Shaping an antibody Fv against a DUF551 domain-containing protein

The starting design was an antibody Fv seated on a loop-rich face of a DUF551 domain-containing protein from Enterobacteriaceae. No experiment stands behind these structures or binding outcomes; all are predictions.

Target: PEAAGNSPVTPDGWISCSELMPDTKTAVLVAVEFGRKGDWRMKWATYIPGHPDANDGWIIPGASWKPSHWMPLPEPPL

Starting design: VH: QVQLVQSGAEVKKPGASVKVSCKAFGYTFTDRAMHWVRQAPGQGLEWVGFILTRSGYTRYAQKFQGRVTMTRDTSISTAYMELSRLRSDDTAVYYCARVVSRKNPYFDSWGQGTMVTVSS VL: DIQMTQSPSSVSASVGDRVTIACQASQYISNFRNWYQQRPGKAPQLLIYAASKLASGVPSRFSGSGSGTDFTLTINSLQPEDFATYYCQQTYDQRSTFGGGTKLEIK

The two are predicted to dock like this:
Amino acid sequence: PEAAGNSPVTPDGWISCSELMPDTKTAVLVAVEFGRKGDWRMKWATYIPGHPDANDGWIIPGASWKPSHWMPLPEPPL
Amino acid sequence: QVQLVQSGAEVKKPGASVKVSCKAFGYTFTDRAMHWVRQAPGQGLEWVGFILTRSGYTRYAQKFQGRVTMTRDTSISTAYMELSRLRSDDTAVYYCARVVSRKNPYFDSWGQGTMVTVSS
Amino acid sequence: DIQMTQSPSSVSASVGDRVTIACQASQYISNFRNWYQQRPGKAPQLLIYAASKLASGVPSRFSGSGSGTDFTLTINSLQPEDFATYYCQQTYDQRSTFGGGTKLEIK
């Protein structure tokens, strides 16, 4: 659909949470850099602000950190 | 002081295209997304879409998908909205609006509006 | 898309009156709820954001309340400059939507 408006706008397809949050109830990849440079942690997550299980709007299985970036999940394998 | 200045009124025939510009002043253009909202005469506000001015990422209301294209030129701090295959019910004032707060968005500054009239 | 149903579509009131304008979202939208005021011939202006926070320069006679899907704008002690059209907005989804508007007219 529309990938048209989502070209190499971020260097690697990641979108800063300071710029735009994802659609709610949609699974996305999330990332944050921990205290050491280059130590990026990535998981999939769902953004559901106001959900009782959410941490600052995020539901991340197995984690409680707050993402700094997100991107759409890749299409599944062929 | 934040100011959004839009291009002037346009008169178009059905089937044509229109491109409205919105030039931003008083802030770093790439720090804020730009939204577009239209208002037909005597009617309410209708959200058209947005563009992230830094990345160029766009999202449009479903009814405009396939007819609207939003772009920007960061070198002149200007956002654009182009609407194609115009119909008479596209006659409206088109506003640009700056969004603030990415986690709880709201439009804190609006352009003066651009009247687009589509008539045969 | 999340539909915003705003009521009433118009209301007549006198200076000094208290007016309440309602908005209902078709699903939960948390506090992602804004209100805009539009005077005739002018662009809309932000009035309330994040459900209940007043925009800069907005007088305290305006307030927003409610939760979940149902929320209201209340204007206490109407002033002549308050006669305008008011719109609610959700920004819970990236595809934002507005209510149909409420025209507040002087009686």

H: and L: mark the binder's heavy and light chains, each numbered sequentially, and unprefixed residues belong to the target. CDR-H2 lay against Glu19 and Leu20, CDR-H3 reached Ser18, Met21 and Asp56, and CDR-L1 covered Pro49 and Gly50. CDR-L3 ran along the stretch from Leu20 to Thr24. Each design was made from the best one so far, called the parent.

1. H:R59N replaced an arginine salt-bridged to Asp23, and L:Y92H a tyrosine that lay against Thr24 and Pro49 and hydrogen-bonded to the Pro49 backbone. When these swaps were modeled, the complex was destabilized, and the parent stayed. No reliable pose emerged, and either swap could have been responsible.

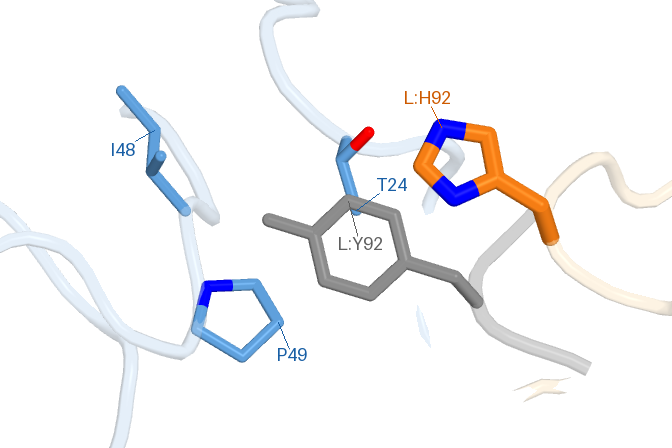
L:Y92H near Thr24, Ile48 and Pro49, with the old side chain gray, the new one orange and target residues blue. These views use one predicted model apiece and draw its polar contacts as dashes; the discussion ignores those that don't recur across predictions.

2. H:S55L changed a serine touching Val9, and H:K103I a lysine that met Met21 and paired with Asp56. Compared with the parent, this design showed about the same predicted affinity and was not kept. The binder shifted, leucine grazing Trp14 and Ile15, and isoleucine Tyr47. A new salt bridge from H:Arg54 to Glu19 may have offset the lost contacts.

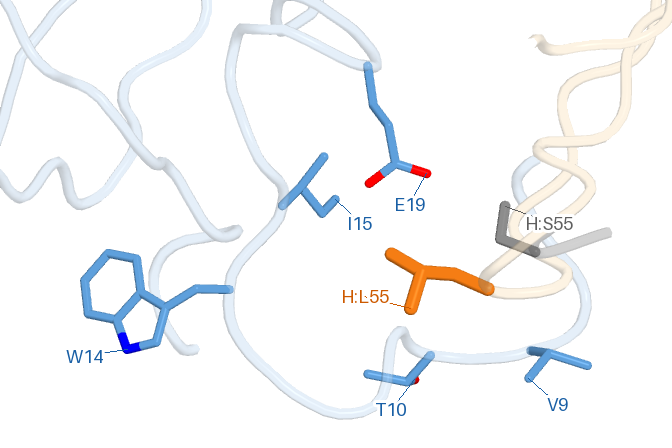
H:S55L near Val9, Trp14 and Ile15.

3. L:Y92F removed only the hydroxyl from the tyrosine beside Thr24 and Pro49. This binder was predicted to hold the target more loosely and was dropped. Its placement was uncertain, but the result suggested that the hydroxyl's bond to the Pro49 backbone mattered and a ring alone was insufficient.

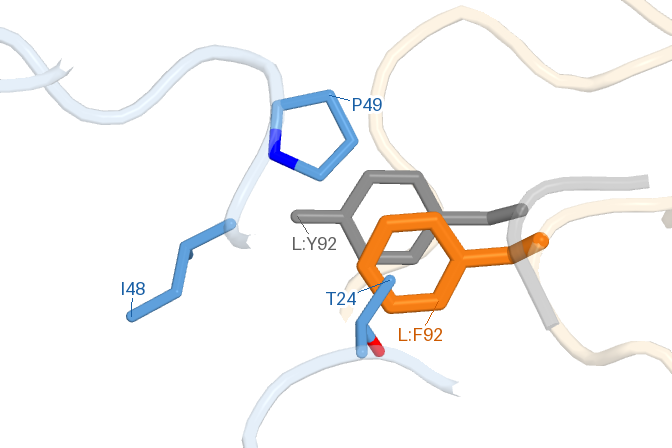
L:Y92F near Thr24, Ile48 and Pro49.

4. H:Y57M and L:Y28N replaced tyrosines resting on Leu20 and Gly50, respectively. Grafting them onto the parent left its computed grip about unchanged, so the parent stayed. In a shifted pose, the asparagine found no lasting partner, while the flexible methionine settled against Pro8, Val9 and Ile15, perhaps compensating.

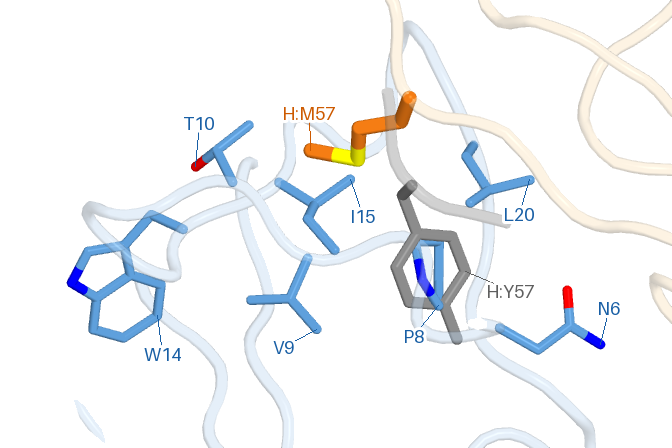
H:Y57M near Pro8, Val9, Ile15 and Leu20.

5. H:R102G removed a CDR-H3 side chain that leaned on Ser18 and Glu19 and bonded to the Ser18 backbone. Binding was expected to be stronger, and this design became the parent. Glycine hydrogen-bonded to Ser18 backbone to backbone, a close approach that its small size and flexibility probably allowed.

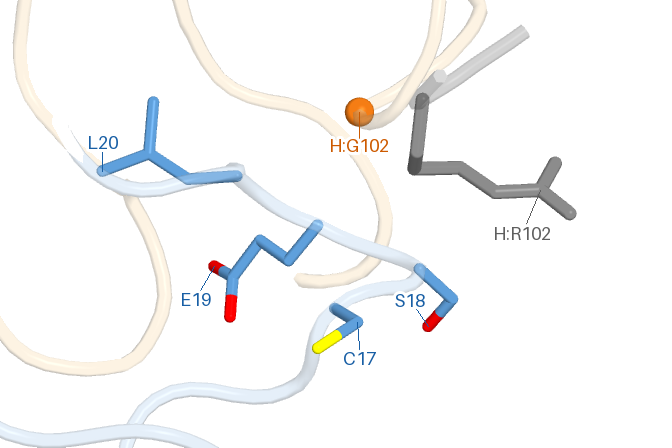
H:R102G near Cys17, Ser18 and Glu19.

6. L:R95K changed a CDR-L3 arginine that only brushed Asp23. In the model the complex was destabilized, so arginine stayed. Lysine made no steady contact, the binder shifted, and L:Asp93 lost its hydrogen bond to Thr24. The arginine may have helped position the loop in a way that charge alone could not.

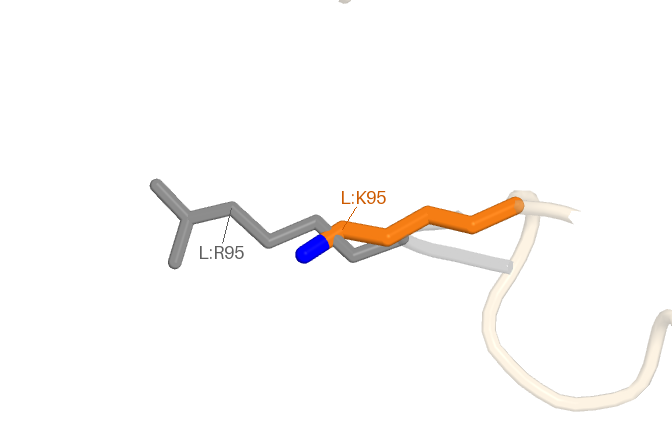
L:R95K, with no target residue close enough to draw.

7. H:Y57K replaced a ring now lying on Ile15 and Leu20, and L:Y92V the ring on Thr24 and Pro49. Relative to the parent, the design showed a large loss of predicted affinity and was discarded. It had no dependable pose. Lysine plausibly suited the hydrophobic patch poorly, and valine lacked tyrosine's reach and hydroxyl.

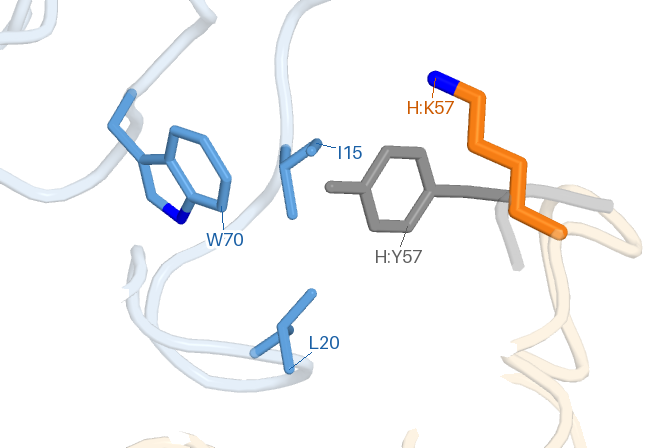
H:Y57K near Ile15, Leu20 and Trp70.

8. L:Y92D replaced the same tyrosine on Thr24 and Pro49, while L:D93N neutralized an aspartate that bonded to Thr24 but sat near the like-charged Asp23. Predicted binding was far looser, and neither swap was kept. The binder could not be placed with confidence. Losing the tyrosine likely outweighed any relief of repulsion.

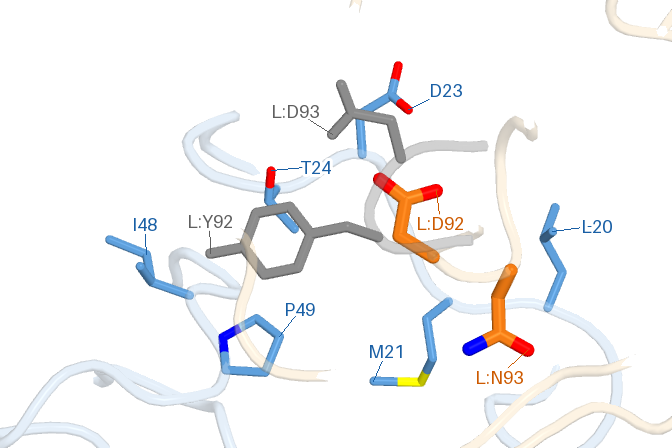
L:Y92D and L:D93N laid onto the parent's pose, near Asp23, Thr24 and Pro49.

9. L:D93R reversed the charge of that aspartate beside Asp23 and Thr24. Grafting it onto the parent improved the modeled grip, and it was carried forward. Arginine formed a salt bridge with Asp23 and bonded to the side chain and backbone of Thr24, while the L:Tyr92 backbone also gained a bond to Thr24. Turning repulsion into attraction was the likely reason.

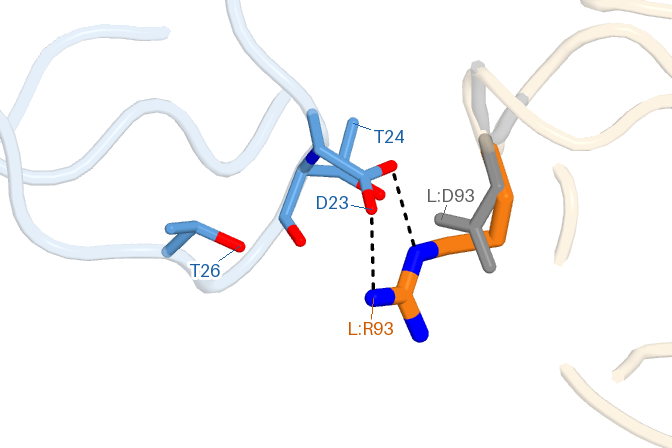
L:D93R near Asp23, Thr24 and Thr26, with the old binder laid onto the new pose.

10. H:K103T removed the lysine paired with Asp56, and L:F32Y added a hydroxyl to a ring resting on Pro49. There was reason to expect much weaker binding, so the parent stood. No trustworthy pose showed why, though a lost salt bridge or crowding near Pro49 could have contributed.

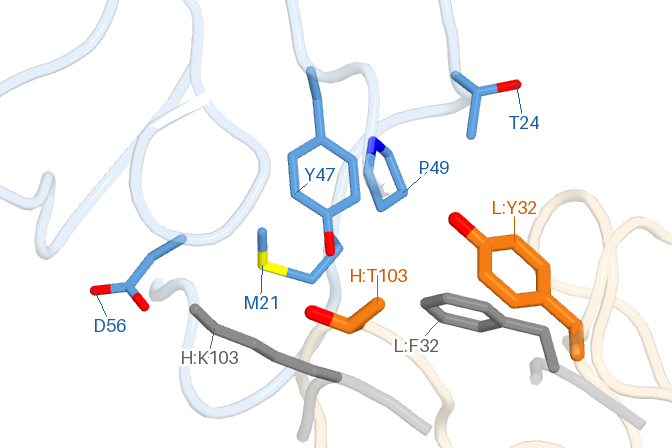
H:K103T and L:F32Y near Met21, Tyr47, Pro49 and Asp56.

11. L:Q27Y changed a glutamine grazing Lys25, and L:Q94Y one that fitted against Leu20, Pro22 and Asp23 and bonded to the Met21 backbone. When modeled, the complex was greatly destabilized, and both swaps were dropped. The pose was unresolved, but a bulky ring may have fitted poorly where L:Gln94 had been.

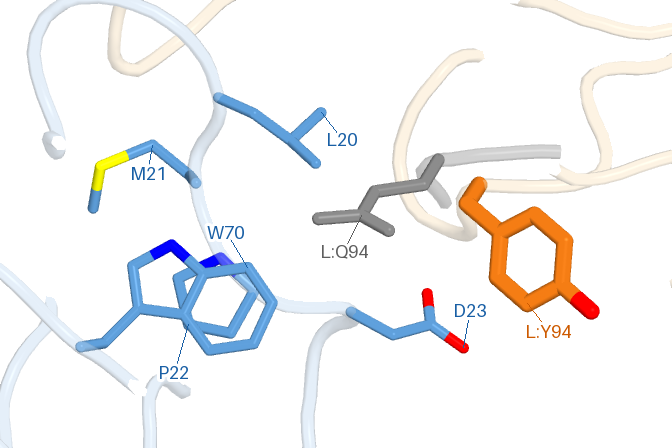
L:Q94Y near Leu20, Met21, Pro22 and Asp23.

12. H:K103N and L:Y92N put asparagines in place of the lysine at Asp56 and the tyrosine at Thr24 and Pro49. Against the parent, computed affinity fell sharply, and the design was set aside. H:Asn103 merely skimmed Met21, Tyr47 and Asp56, and L:Asn92 hardly reached Thr24. Both seemed too short to maintain the old contacts.

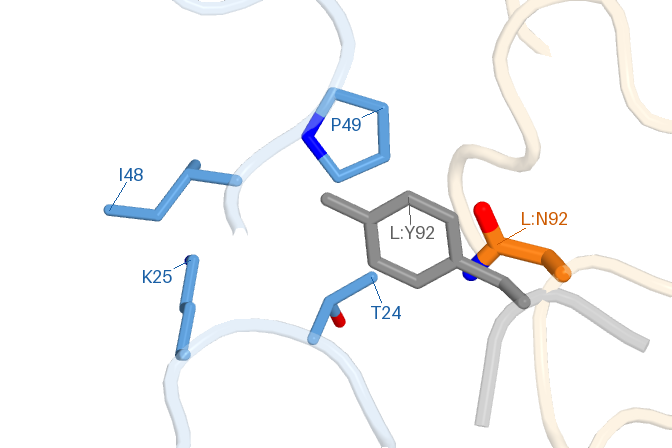
L:Y92N near Thr24, Lys25 and Pro49.

13. L:Q94N shortened by one methylene the glutamine lying along Leu20 to Asp23. The binder was predicted to hold far more loosely, so glutamine stayed. Asparagine still bonded to the Met21 backbone but no longer nestled against Pro22 and Asp23, and L:Tyr92 lost its hydrogen bonds to Thr24 and Pro49. Glutamine's length apparently kept the loop in register.

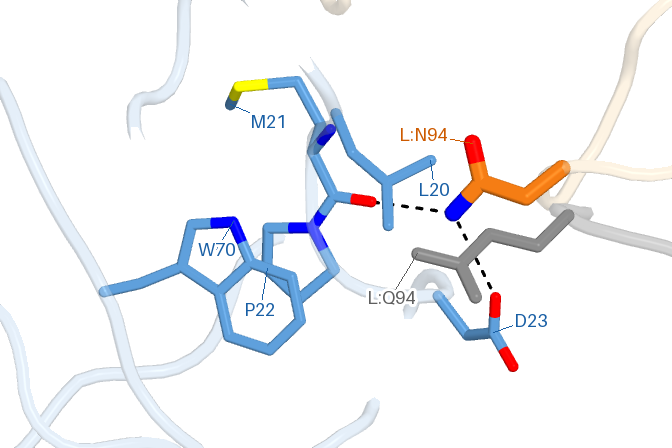
L:Q94N near Leu20, Met21, Pro22 and Asp23.

14. H:F50W enlarged a ring touching Leu20, and H:K103I removed the partner of Asp56. Adding them to the parent greatly loosened its predicted grip, and neither was kept. No convincing pose resulted. Since H:K103I had been tolerated in design 2, tryptophan's bulk was a suspect, although the backgrounds differed.

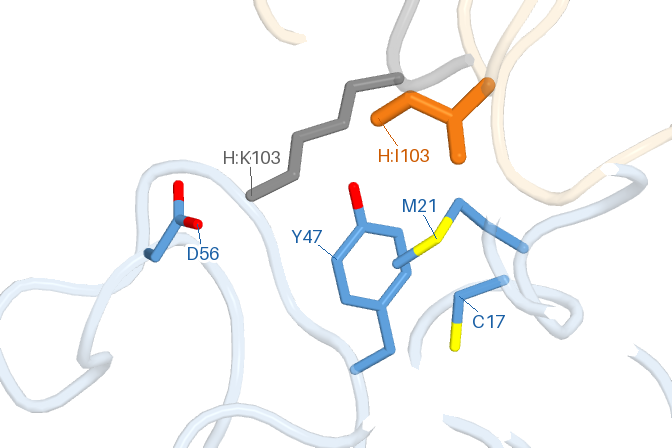
H:K103I laid onto the parent's pose, near Met21, Tyr47 and Asp56.

15. H:A33V enlarged a CDR-H1 alanine with no stable target contact, and L:Y28F took the hydroxyl off the ring on Gly50. Stronger binding was expected, and this design became the parent. Valine brushed Glu19, phenylalanine stayed on Gly50, and L:Gln27 gained a hydrogen bond to Lys25. These modest changes did not reveal which swap helped.

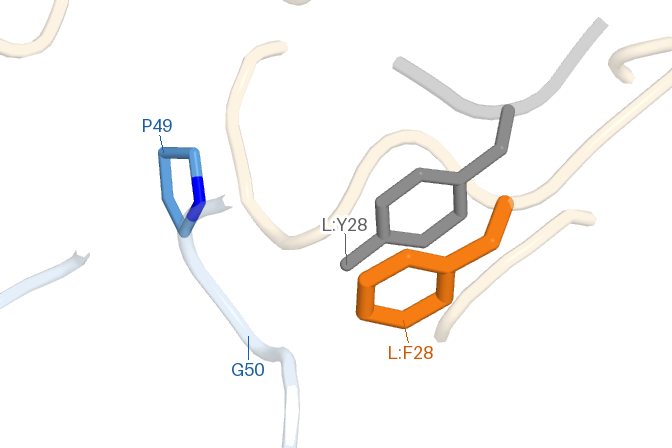
L:Y28F near Pro49 and Gly50.

16. H:S55T changed a serine that by now had no steady partner, and L:Y92R the tyrosine on Thr24 and Pro49. Modeling them strongly destabilized the complex, and the parent remained. Threonine found no lasting contact either. Arginine still touched Thr24 and bonded to the Pro49 backbone but no longer lay against that proline, suggesting that the site needed ring packing as well as a hydrogen bond.

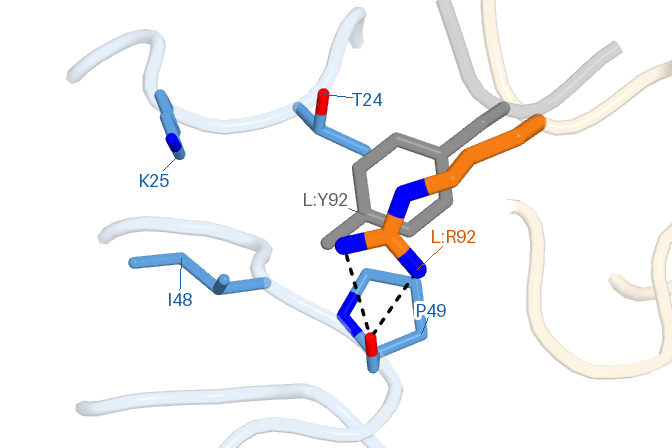
L:Y92R near Thr24, Lys25 and Pro49.

17. H:D31E and H:S55N changed residues in CDR-H1 and CDR-H2 that both lacked steady target contacts. Compared with the parent, the design gained predicted affinity and was kept. The glutamate remained unengaged, but asparagine bonded to the Asp12 backbone and neighboring H:Arg54 to that of Trp14, while H:Leu52 left Leu20. The new bonds may explain the gain, though neither swap was tested alone.

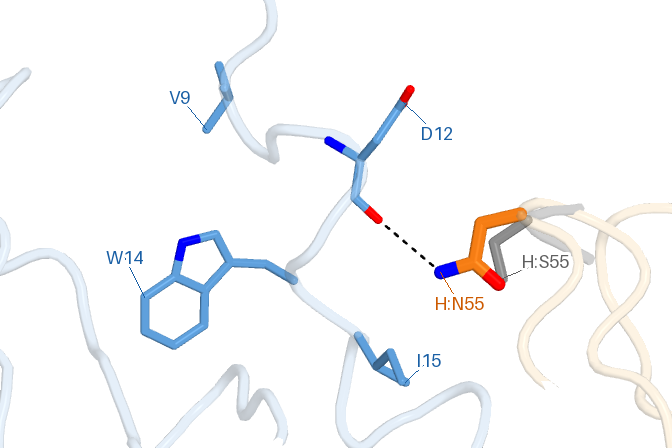
H:S55N near Val9, Asp12, Trp14 and Ile15.

Design 17 was the best overall, with far better predicted binding than the start. It carried H:D31E, H:A33V, H:S55N, H:R102G, L:Y28F and L:D93R.

Final design: VH: QVQLVQSGAEVKKPGASVKVSCKAFGYTFTERVMHWVRQAPGQGLEWVGFILTRNGYTRYAQKFQGRVTMTRDTSISTAYMELSRLRSDDTAVYYCARVVSGKNPYFDSWGQGTMVTVSS VL: DIQMTQSPSSVSASVGDRVTIACQASQFISNFRNWYQQRPGKAPQLLIYAASKLASGVPSRFSGSGSGTDFTLTINSLQPEDFATYYCQQTYRQRSTFGGGTKLEIK

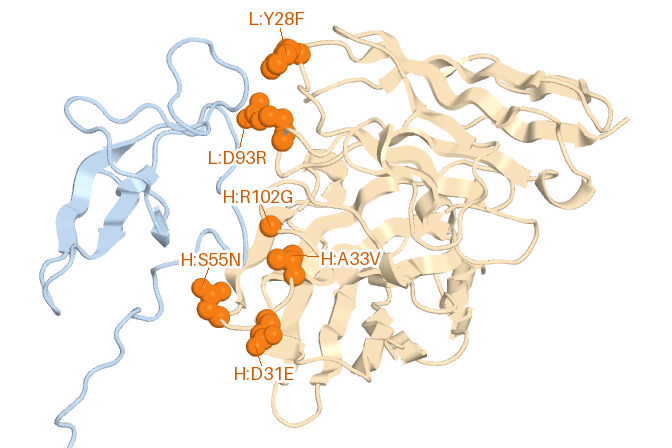
The whole final complex, with the target pale blue, the binder pale orange and side chains that differ from the start as orange spheres.

The predictions favored a closely fitted CDR-L3 above all: L:Tyr92 with both ring and hydroxyl at Pro49, a positive L:Arg93 facing Asp23, L:Gln94 with the length to lie along Met21 to Asp23, and L:Arg95 in apparent support. In CDR-H3 they favored H:Gly102 against the Ser18 backbone.

Other preferences rested on paired swaps or contacts alone and were less certain. Hydrophobic H:Val33, H:Phe50, H:Leu52 and H:Tyr57 covered the patch formed by Ile15, Leu20 and Trp70, while the rings of L:Phe32 and L:Phe28 covered Pro49 and Gly50. Positive H:Arg54, H:Arg59 and H:Lys103 met Glu19, Asp23 and Asp56, respectively, and the amide of H:Asn55 reached the Asp12 backbone. The models argued against replacing L:Tyr92, shortening or enlarging L:Gln94, putting lysine in place of L:Arg95, or leaving a negative charge beside Asp23.